Side-chain swaps in a minibinder against the small subunit of 3-isopropylmalate dehydratase

The target is the small subunit of 3-isopropylmalate dehydratase from Saccharolobus islandicus, an enzyme of leucine biosynthesis. The site is mostly helical, formed by the C-terminal part of the chain and a helix from its middle, and it mixes hydrophobic side chains with basic and amide groups.

Target sequence: MIIEGPVIKFGDKIDTDIIIPARYLKYTDPQYLAQHAMEPLDPEFYKKASKGVIIVAGKVFGMGSSREQAAIALKAAGVKAVVAESFARIFYRNAINNGLPVITLPNSTKEIDENSYVKIDVETGEILVGNKVLKGKGITGMALEILQAGGIMEYLKKMQTVNRN

The starting design is an 83-residue minibinder: SKKIYKFIAFLYRKLMRRYGSRLSKKLRKELLKEVKKLRKNFSLDYAKKLFKIAIWLFGIFGFDDDKDEIEEDEEEFERLVNQ

The two are predicted to dock like this:
Amino acid sequence: MIIEGPVIKFGDKIDTDIIIPARYLKYTDPQYLAQHAMEPLDPEFYKKASKGVIIVAGKVFGMGSSREQAAIALKAAGVKAVVAESFARIFYRNAINNGLPVITLPNSTKEIDENSYVKIDVETGEILVGNKVLKGKGITGMALEILQAGGIMEYLKKMQTVNRN
Amino acid sequence: SKKIYKFIAFLYRKLMRRYGSRLSKKLRKELLKEVKKLRKNFSLDYAKKLFKIAIWLFGIFGFDDDKDEIEEDEEEFERLVNQ
Repeated sequence: MIIEGPVIKFGDKIDTDIIIPARYLKYTDPQYLAQHAMEPLDPEFYKKASKGVIIVAGKVFGMGSSREQAAIALKAAGVKAVVAESFARIFYRNAINNGLPVITLPNSTKEIDENSYVKIDVETGEILVGNKVLKGKGITGMALEILQAGGIMEYLKKMQTVNRN
Repeated sequence: SKKIYKFIAFLYRKLMRRYGSRLSKKLRKELLKEVKKLRKNFSLDYAKKLFKIAIWLFGIFGFDDDKDEIEEDEEEFERLVNQ
């Protein structure tokens, strides 16, 4: 599973209120949530992400509440993957459930510059940036199966098809 | 097969009781539908997949608080599978 795109960088401790402010959580439409993704840090993020981007961030991306809407908003806005030094556990699993790849990379924000173009092998965690090869933590097992299906709902639909036989 | 089905059904009842309100209505409905299918047409492969999904979802909300319980559930599932 190869993903590529231009980079938008953020810092450490990007919490779920930054990713999708609480006032928008009463809405269930992914496209509406997407319009407000990252709004506290960049009101223009939705526009920048529309053609597909890779977020590069620091420590504990997705900290705070367990709101699934954070992952939904990012994916619907055009985020193809998040590369971060570390993730909050709940955000990591919510991202996988919604078909959003999440790659752990030591010193991610030092290793990857704003506006870089990256290629990510999701399974191995390898990240190509120009002539550099960076070694992130790949996604394997159940998480990879869910990601390859496009999220947990698509995975369950595939289970139904396979079990017919 | 009845023992394995009953164990899976128990796990999903526990999941819904503890974390059901934090799952979407769509996801809850699909999970319960898959468990009902296991009852009607048992498959060991299918039961293993449903078990793995349950453990994955428990890990979202309570892994640190439920670690010993999750290990016990894994051991019991393997015991039932190996009968």

All structures and outcomes here are computed rather than measured, so every effect on binding is a prediction.

At the start, the binder's second helix lays L27, E30, L31 and E34 against target residues I152, M153, L156 and Q160. On its third helix, Y46, K49, L50 and I53 gather around target M159, while W56 reaches between the target's two segments and I60 rests on target R93. Each trial is made from the best variant so far, the working design, and compared with it. Swaps are always in the binder, and any residue numbered above 83 belongs to the target.

Trial 1 makes the swap G59->W, and the predicted effect is negative. The glycine, on the third helix, only grazes target R89 and R93, and the tryptophan finds no lasting contact in its place. A large ring at this edge probably adds bulk without finding a surface to lie on.

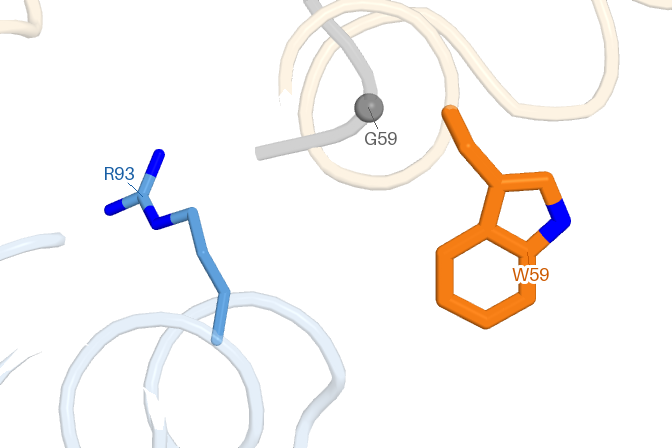
The swap G59->W beside target R93, with the old side chain in gray, the new one in orange and the target in blue. Each close-up shows one of several predicted models, with close polar atoms joined by dashes; some don't hold up in repeat predictions, and the text doesn't count them.

Trial 2 combines L31->R, Y46->I and L57->V, and the predicted loss is large. In the working design, L31 sits against target L156, Y46 covers M159 and N163, and L57 lightly brushes N97 and I152. The variant cannot be placed reliably on the target, so there are no new contacts to read. A charge facing a leucine and the loss of an aromatic ring are both plausible causes, but the three swaps cannot be separated.

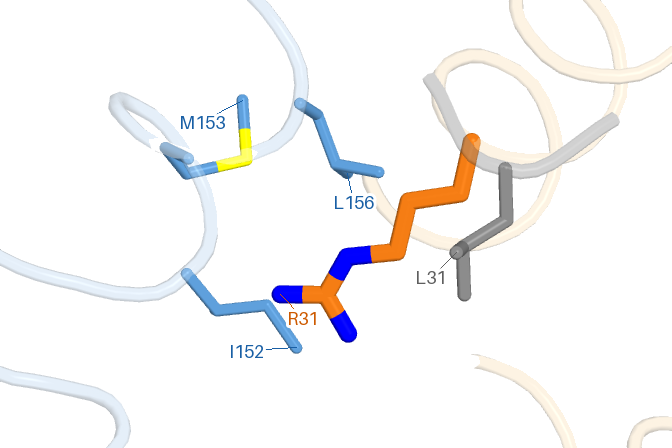
L31->R, with the variant laid onto the earlier design's pose, near target I152, M153 and L156.

With E30->L in trial 3, computed binding is essentially unchanged. The glutamate on the second helix lies against target M153 and L156 and hydrogen bonds to Q160. Leucine keeps the packing and gives up the bond, which suggests that the aliphatic part of the side chain does much of the work. E30 stays.

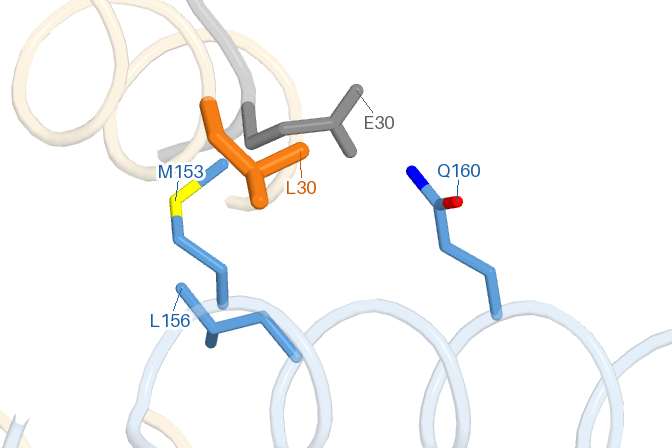
E30->L with target M153, L156 and Q160.

Trial 4, I53->M, also makes no appreciable difference in silico. Isoleucine on the third helix contacts target Y155 and M159, whereas methionine contacts Y155 and I152. One hydrophobic partner is exchanged for another, apparently at about equal value, and the working design keeps I53.

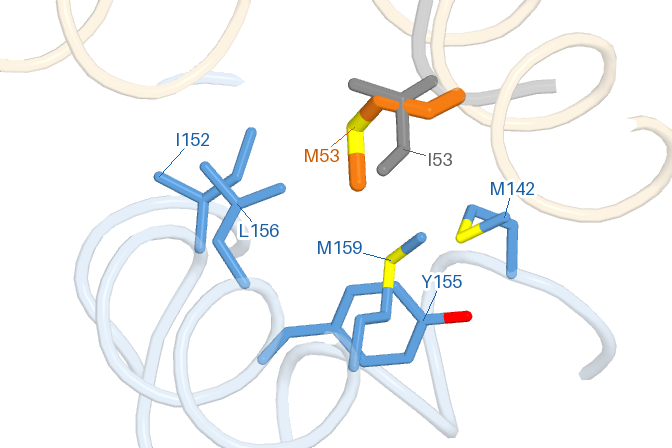
I53->M among target M142, I152, Y155, L156 and M159.

In trial 5 the swap is E34->N, and predicted binding is stronger. The glutamate both touches target Q160 and hydrogen bonds to it; the shorter, neutral asparagine only touches it. Along the same helix, binder E30 now reaches target K157, and K33 and K37 meet Q160, although W56 on the third helix loses M142. The gain may come from the second helix settling against the target, since position 34 itself adds no contact. N34 is carried forward.

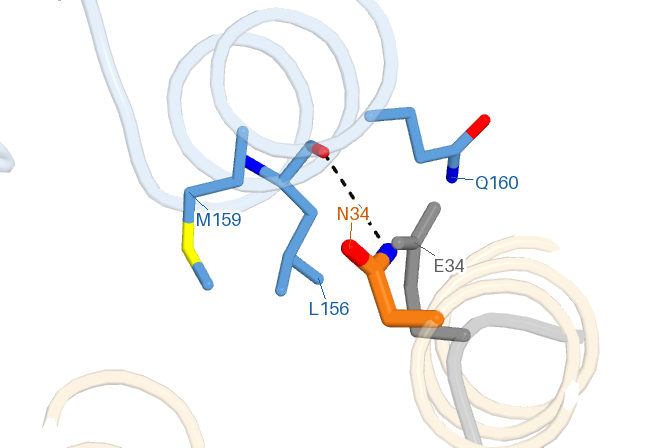
E34->N beside target L156, M159 and Q160.

Trial 6 introduces G62->D in the loop after the third helix, with a neutral predicted effect. Either residue makes a backbone hydrogen bond to target R89. The carboxylate forms no salt bridge with that arginine, and binder G59 loses its own backbone bond to it. The glycine is retained.

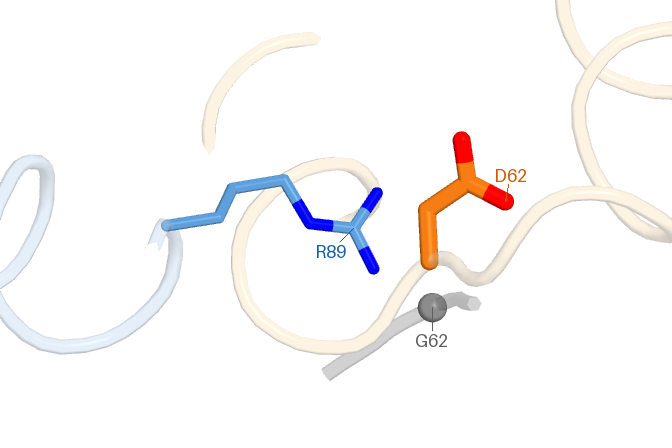
G62->D next to target R89.

Trial 7 reverses a charge with K37->E, and computed binding goes up. The lysine on the second helix leans on target Q160. Glutamate keeps that contact and also meets R164, forming a salt bridge. Nearby, binder N34 shifts from Q160 to L156, K33 leaves Q160 and E30 loses its hydrogen bond to it, while W56 recovers M142. Replacing a positive charge near an arginine with a negative one is the likeliest reason for the gain. E37 joins N34 in the working design.

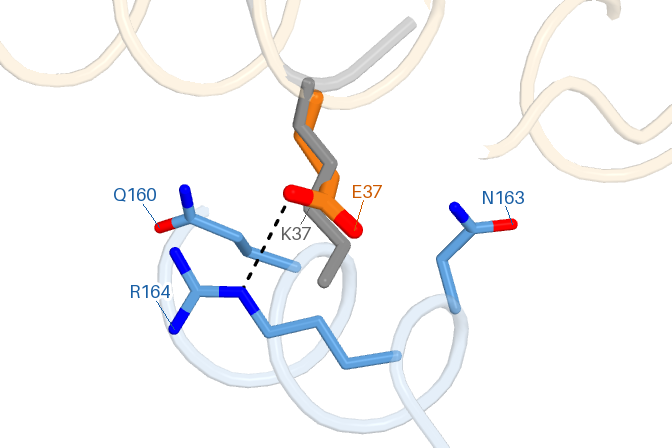
K37->E with target Q160, N163 and R164.

The variant in trial 8, Y46->H, underperforms in silico. Tyrosine, early in the third helix, spans target M159 and N163. Histidine touches N163 and hydrogen bonds to it, but no longer covers M159. The neighborhood loosens too: binder N34 comes off L156, E37 stops packing against R164, N41 loses a backbone hydrogen bond to N163, and K33 ends up near the like charge of R164. The new bond seems a poor return for the larger ring's packing.

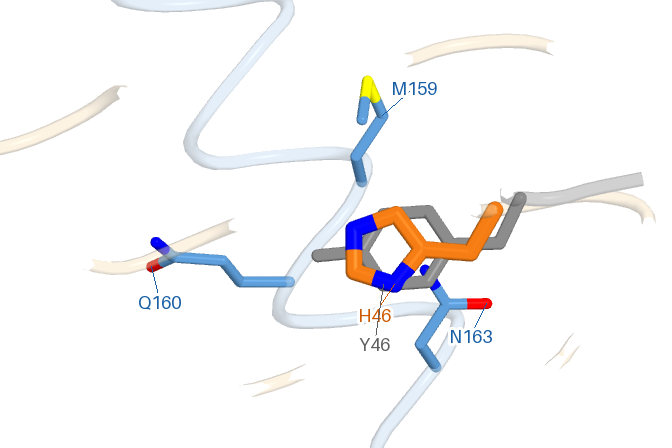
Y46->H near target M159, Q160 and N163.

Trial 9 brings G59->K, I60->L and F63->N together, for a predicted gain. Where isoleucine touches only target R93, L60 reaches I90 as well. K59 trades the glycine's backbone bond to R89 for packing along R93, despite their like charges. In the loop, F63 only skims R89, and N63 has no stable partner. Elsewhere, binder R22 gains a hydrogen bond to target S66, while W56 loses I146 and a backbone bond to R93. The broader hydrophobic contact at position 60 is an attractive explanation, but no single swap can be credited. All three are carried forward.

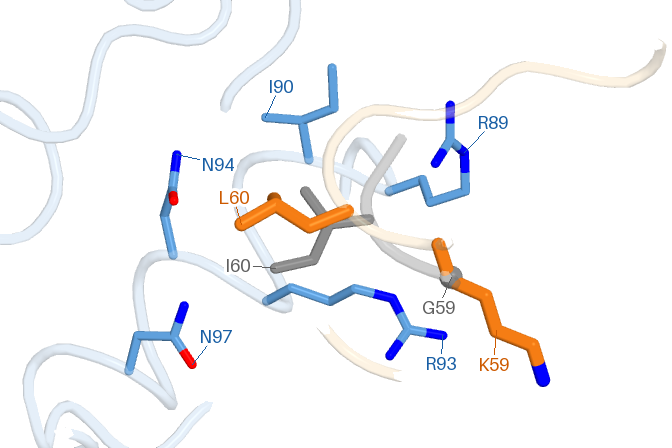
I60->L and G59->K with target R89, I90, R93, N94 and N97.

Trial 10 applies Y46->H to this updated working design, and predicted binding is weaker. This time histidine holds target M159 and lets go of N163, and binder S43 also loses its hydrogen bond to N163. A new contact between binder I53 and target L156 does not make up the difference. Taken with trial 8, this suggests that histidine can serve either M159 or N163, whereas tyrosine is large enough for both.

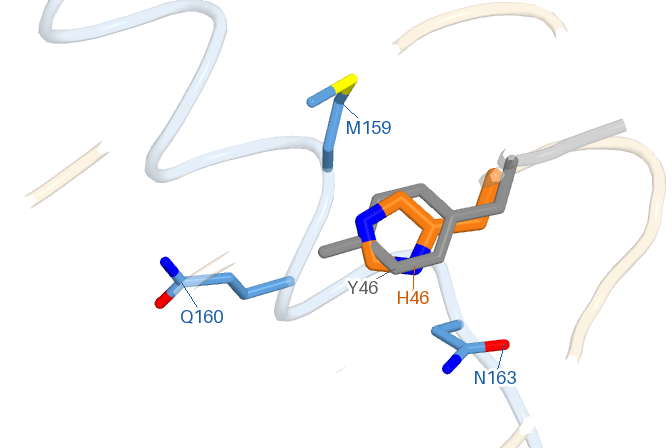
Y46->H in the updated design, beside target M159, Q160 and N163.

Trial 11 restores three starting residues through N34->E, E37->K and K59->G, and computed binding goes down sharply. Position 34 exchanges a hydrogen bond to the backbone of target L156 for one to Q160. Position 37 loses the R164 salt bridge and now hardly reaches Q160, and position 59 gives up packing on R93 for a backbone bond to R89. Binder N41 and S43 both lose their bonds to N163, though E30 and W56 regain some earlier contacts. The result agrees with trials 5 and 7, but does not show how much K59 contributes.

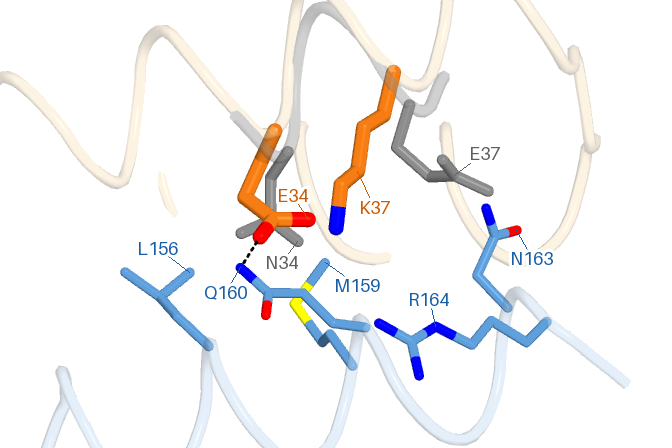
N34->E and E37->K with target L156, M159, Q160, N163 and R164.

In trial 12, W56->L has a strongly negative predicted effect. The tryptophan lies against target R93 and I96 on one side and M142 and A143 on the other, and it hydrogen bonds to N97. Leucine makes only glancing contact with R93, N97 and I146. Because this is a lone swap, it shows clearly how much the position matters. Hydrophobic character alone appears insufficient, and the site probably needs the breadth of the indole, perhaps with its hydrogen bond.

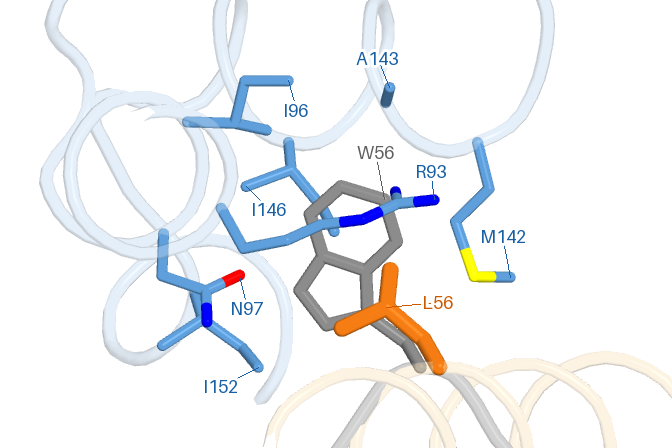
W56->L among target R93, I96, N97, M142, A143 and I146.

Trial 13 makes the swap R22->N on the first helix, and predicted binding holds about level. The arginine hydrogen bonds to S66 in a target loop, while the shorter asparagine has no persistent contact. That bond seems to be worth little, as is common for polar contacts that compete with water. R22 remains.

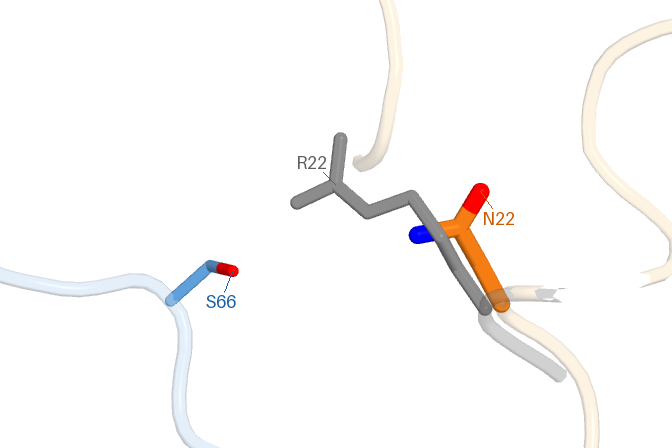
R22->N near target S66.

L60->T, in trial 14, gives a predicted loss. Threonine still touches target R93 but no longer reaches I90. Binder I53 picks up L156 and W56 adds packing against N97 and I146, without offsetting the change. The smaller, more polar residue probably leaves I90 poorly covered, which argues for a hydrophobic side chain with leucine's reach.

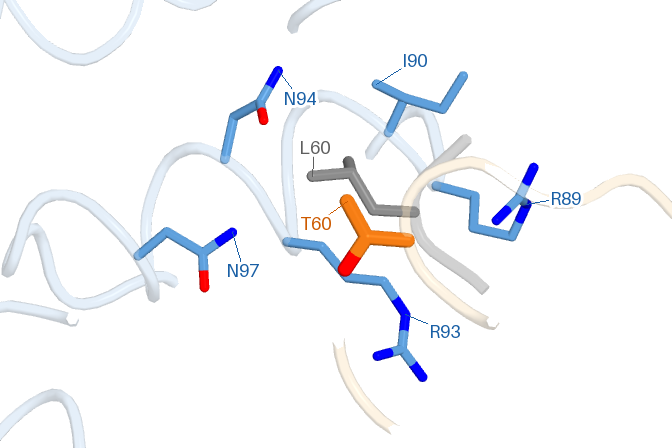
L60->T with target R89, I90, R93, N94 and N97.

Trial 15 combines L31->Y, W56->S and L60->Y, and it underperforms by a wide margin in silico. Y31 only brushes target L156, where leucine packs against it, and serine reduces the tryptophan's network to faint contacts with R93 and M142. Y60 keeps I90 and R93 and adds packing and a hydrogen bond with N94. Binder R22 and S43 lose their bonds to the target. Given trial 12, removing W56 is the likely main cause, and the value of either tyrosine alone remains unknown.

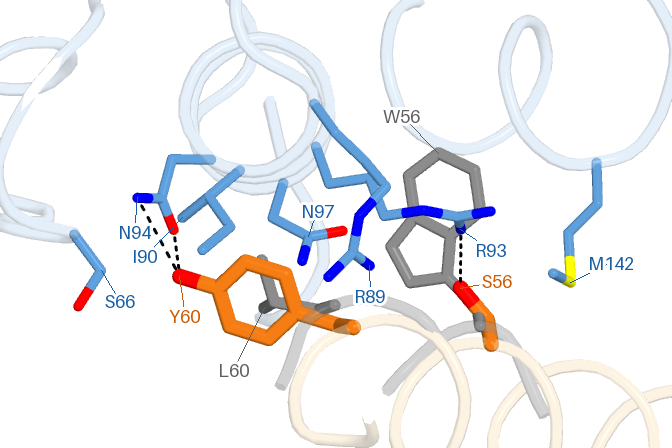
L60->Y and W56->S with target residues including I90, R93, N94, N97 and M142.

With K59->R in trial 16, there is neither a clear predicted gain nor a loss. Both side chains lie along target R93, and the arginine variant also has a backbone hydrogen bond to R89. The two long, flexible residues look interchangeable here, and the working design keeps K59.

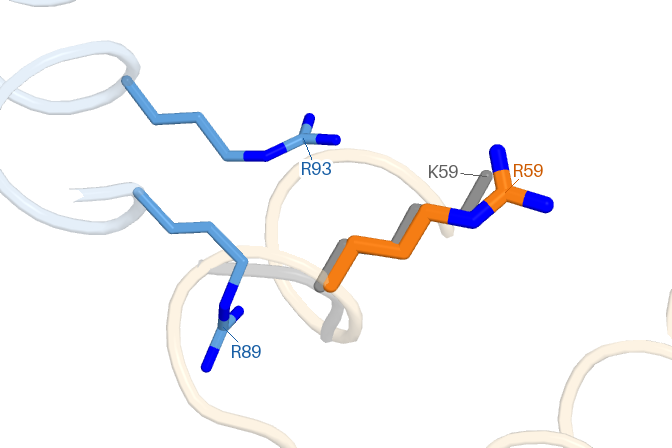
K59->R beside target R89 and R93.

Trial 17 is E30->Y, and computed binding goes down. Tyrosine touches the same target residues as glutamate, namely M153, L156 and K157. Binder K26 gains a contact with M153 and R22 loses its bond to target S66, but trial 13 suggests that bond is dispensable. The contacts do not explain this loss.

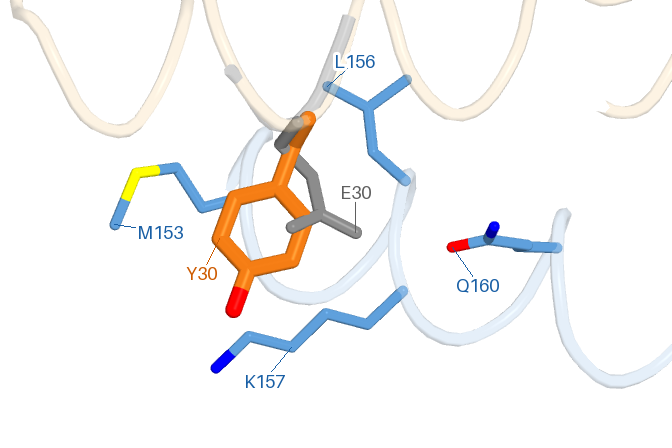
E30->Y with target M153, L156, K157 and Q160.

The best design overall is the one from trial 9: SKKIYKFIAFLYRKLMRRYGSRLSKKLRKELLKNVKELRKNFSLDYAKKLFKIAIWLFKLFGNDDDKDEIEEDEEEFERLVNQ

It carries E34->N, K37->E, G59->K, I60->L and F63->N. Its predicted binding is far stronger than that of the start, and its interface is modeled with confidence.

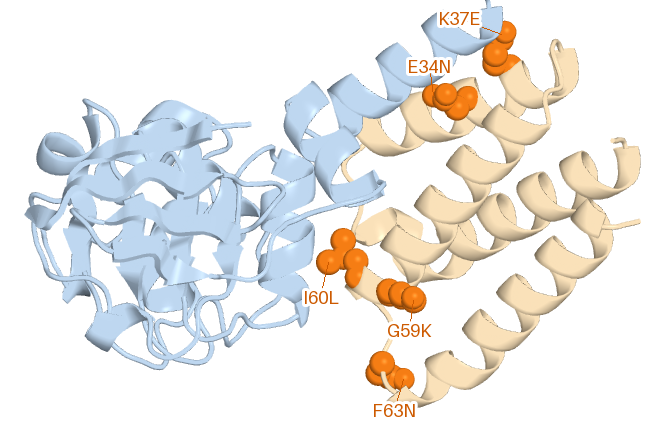
The whole final complex, with the target in pale blue, the binder in pale orange and the side chains that differ from the start as orange spheres.

For this target, the predictions favor a binder anchored by two aromatic residues on one helix: tryptophan at 56, bridging target R93, I96 and N97 to M142 and A143, and tyrosine at 46, spanning M159 and N163. They favor leucine at 60 to cover target I90, and accept either isoleucine or methionine at 53 against Y155. On the neighboring helix, they prefer a short, neutral asparagine at 34 near target L156 and a glutamate at 37 to pair with R164. Leucines at 27 and 31 cover the target's I152, M153 and L156, although neither is tested alone.

The predictions tolerate asparagine at binder position 22, leucine at 30, arginine at 59 and aspartate at 62. They disfavor smaller residues at 56 or 46, a small polar residue at 60, tyrosine at 30, tryptophan at 59, and a lysine at 37 near the target's R164.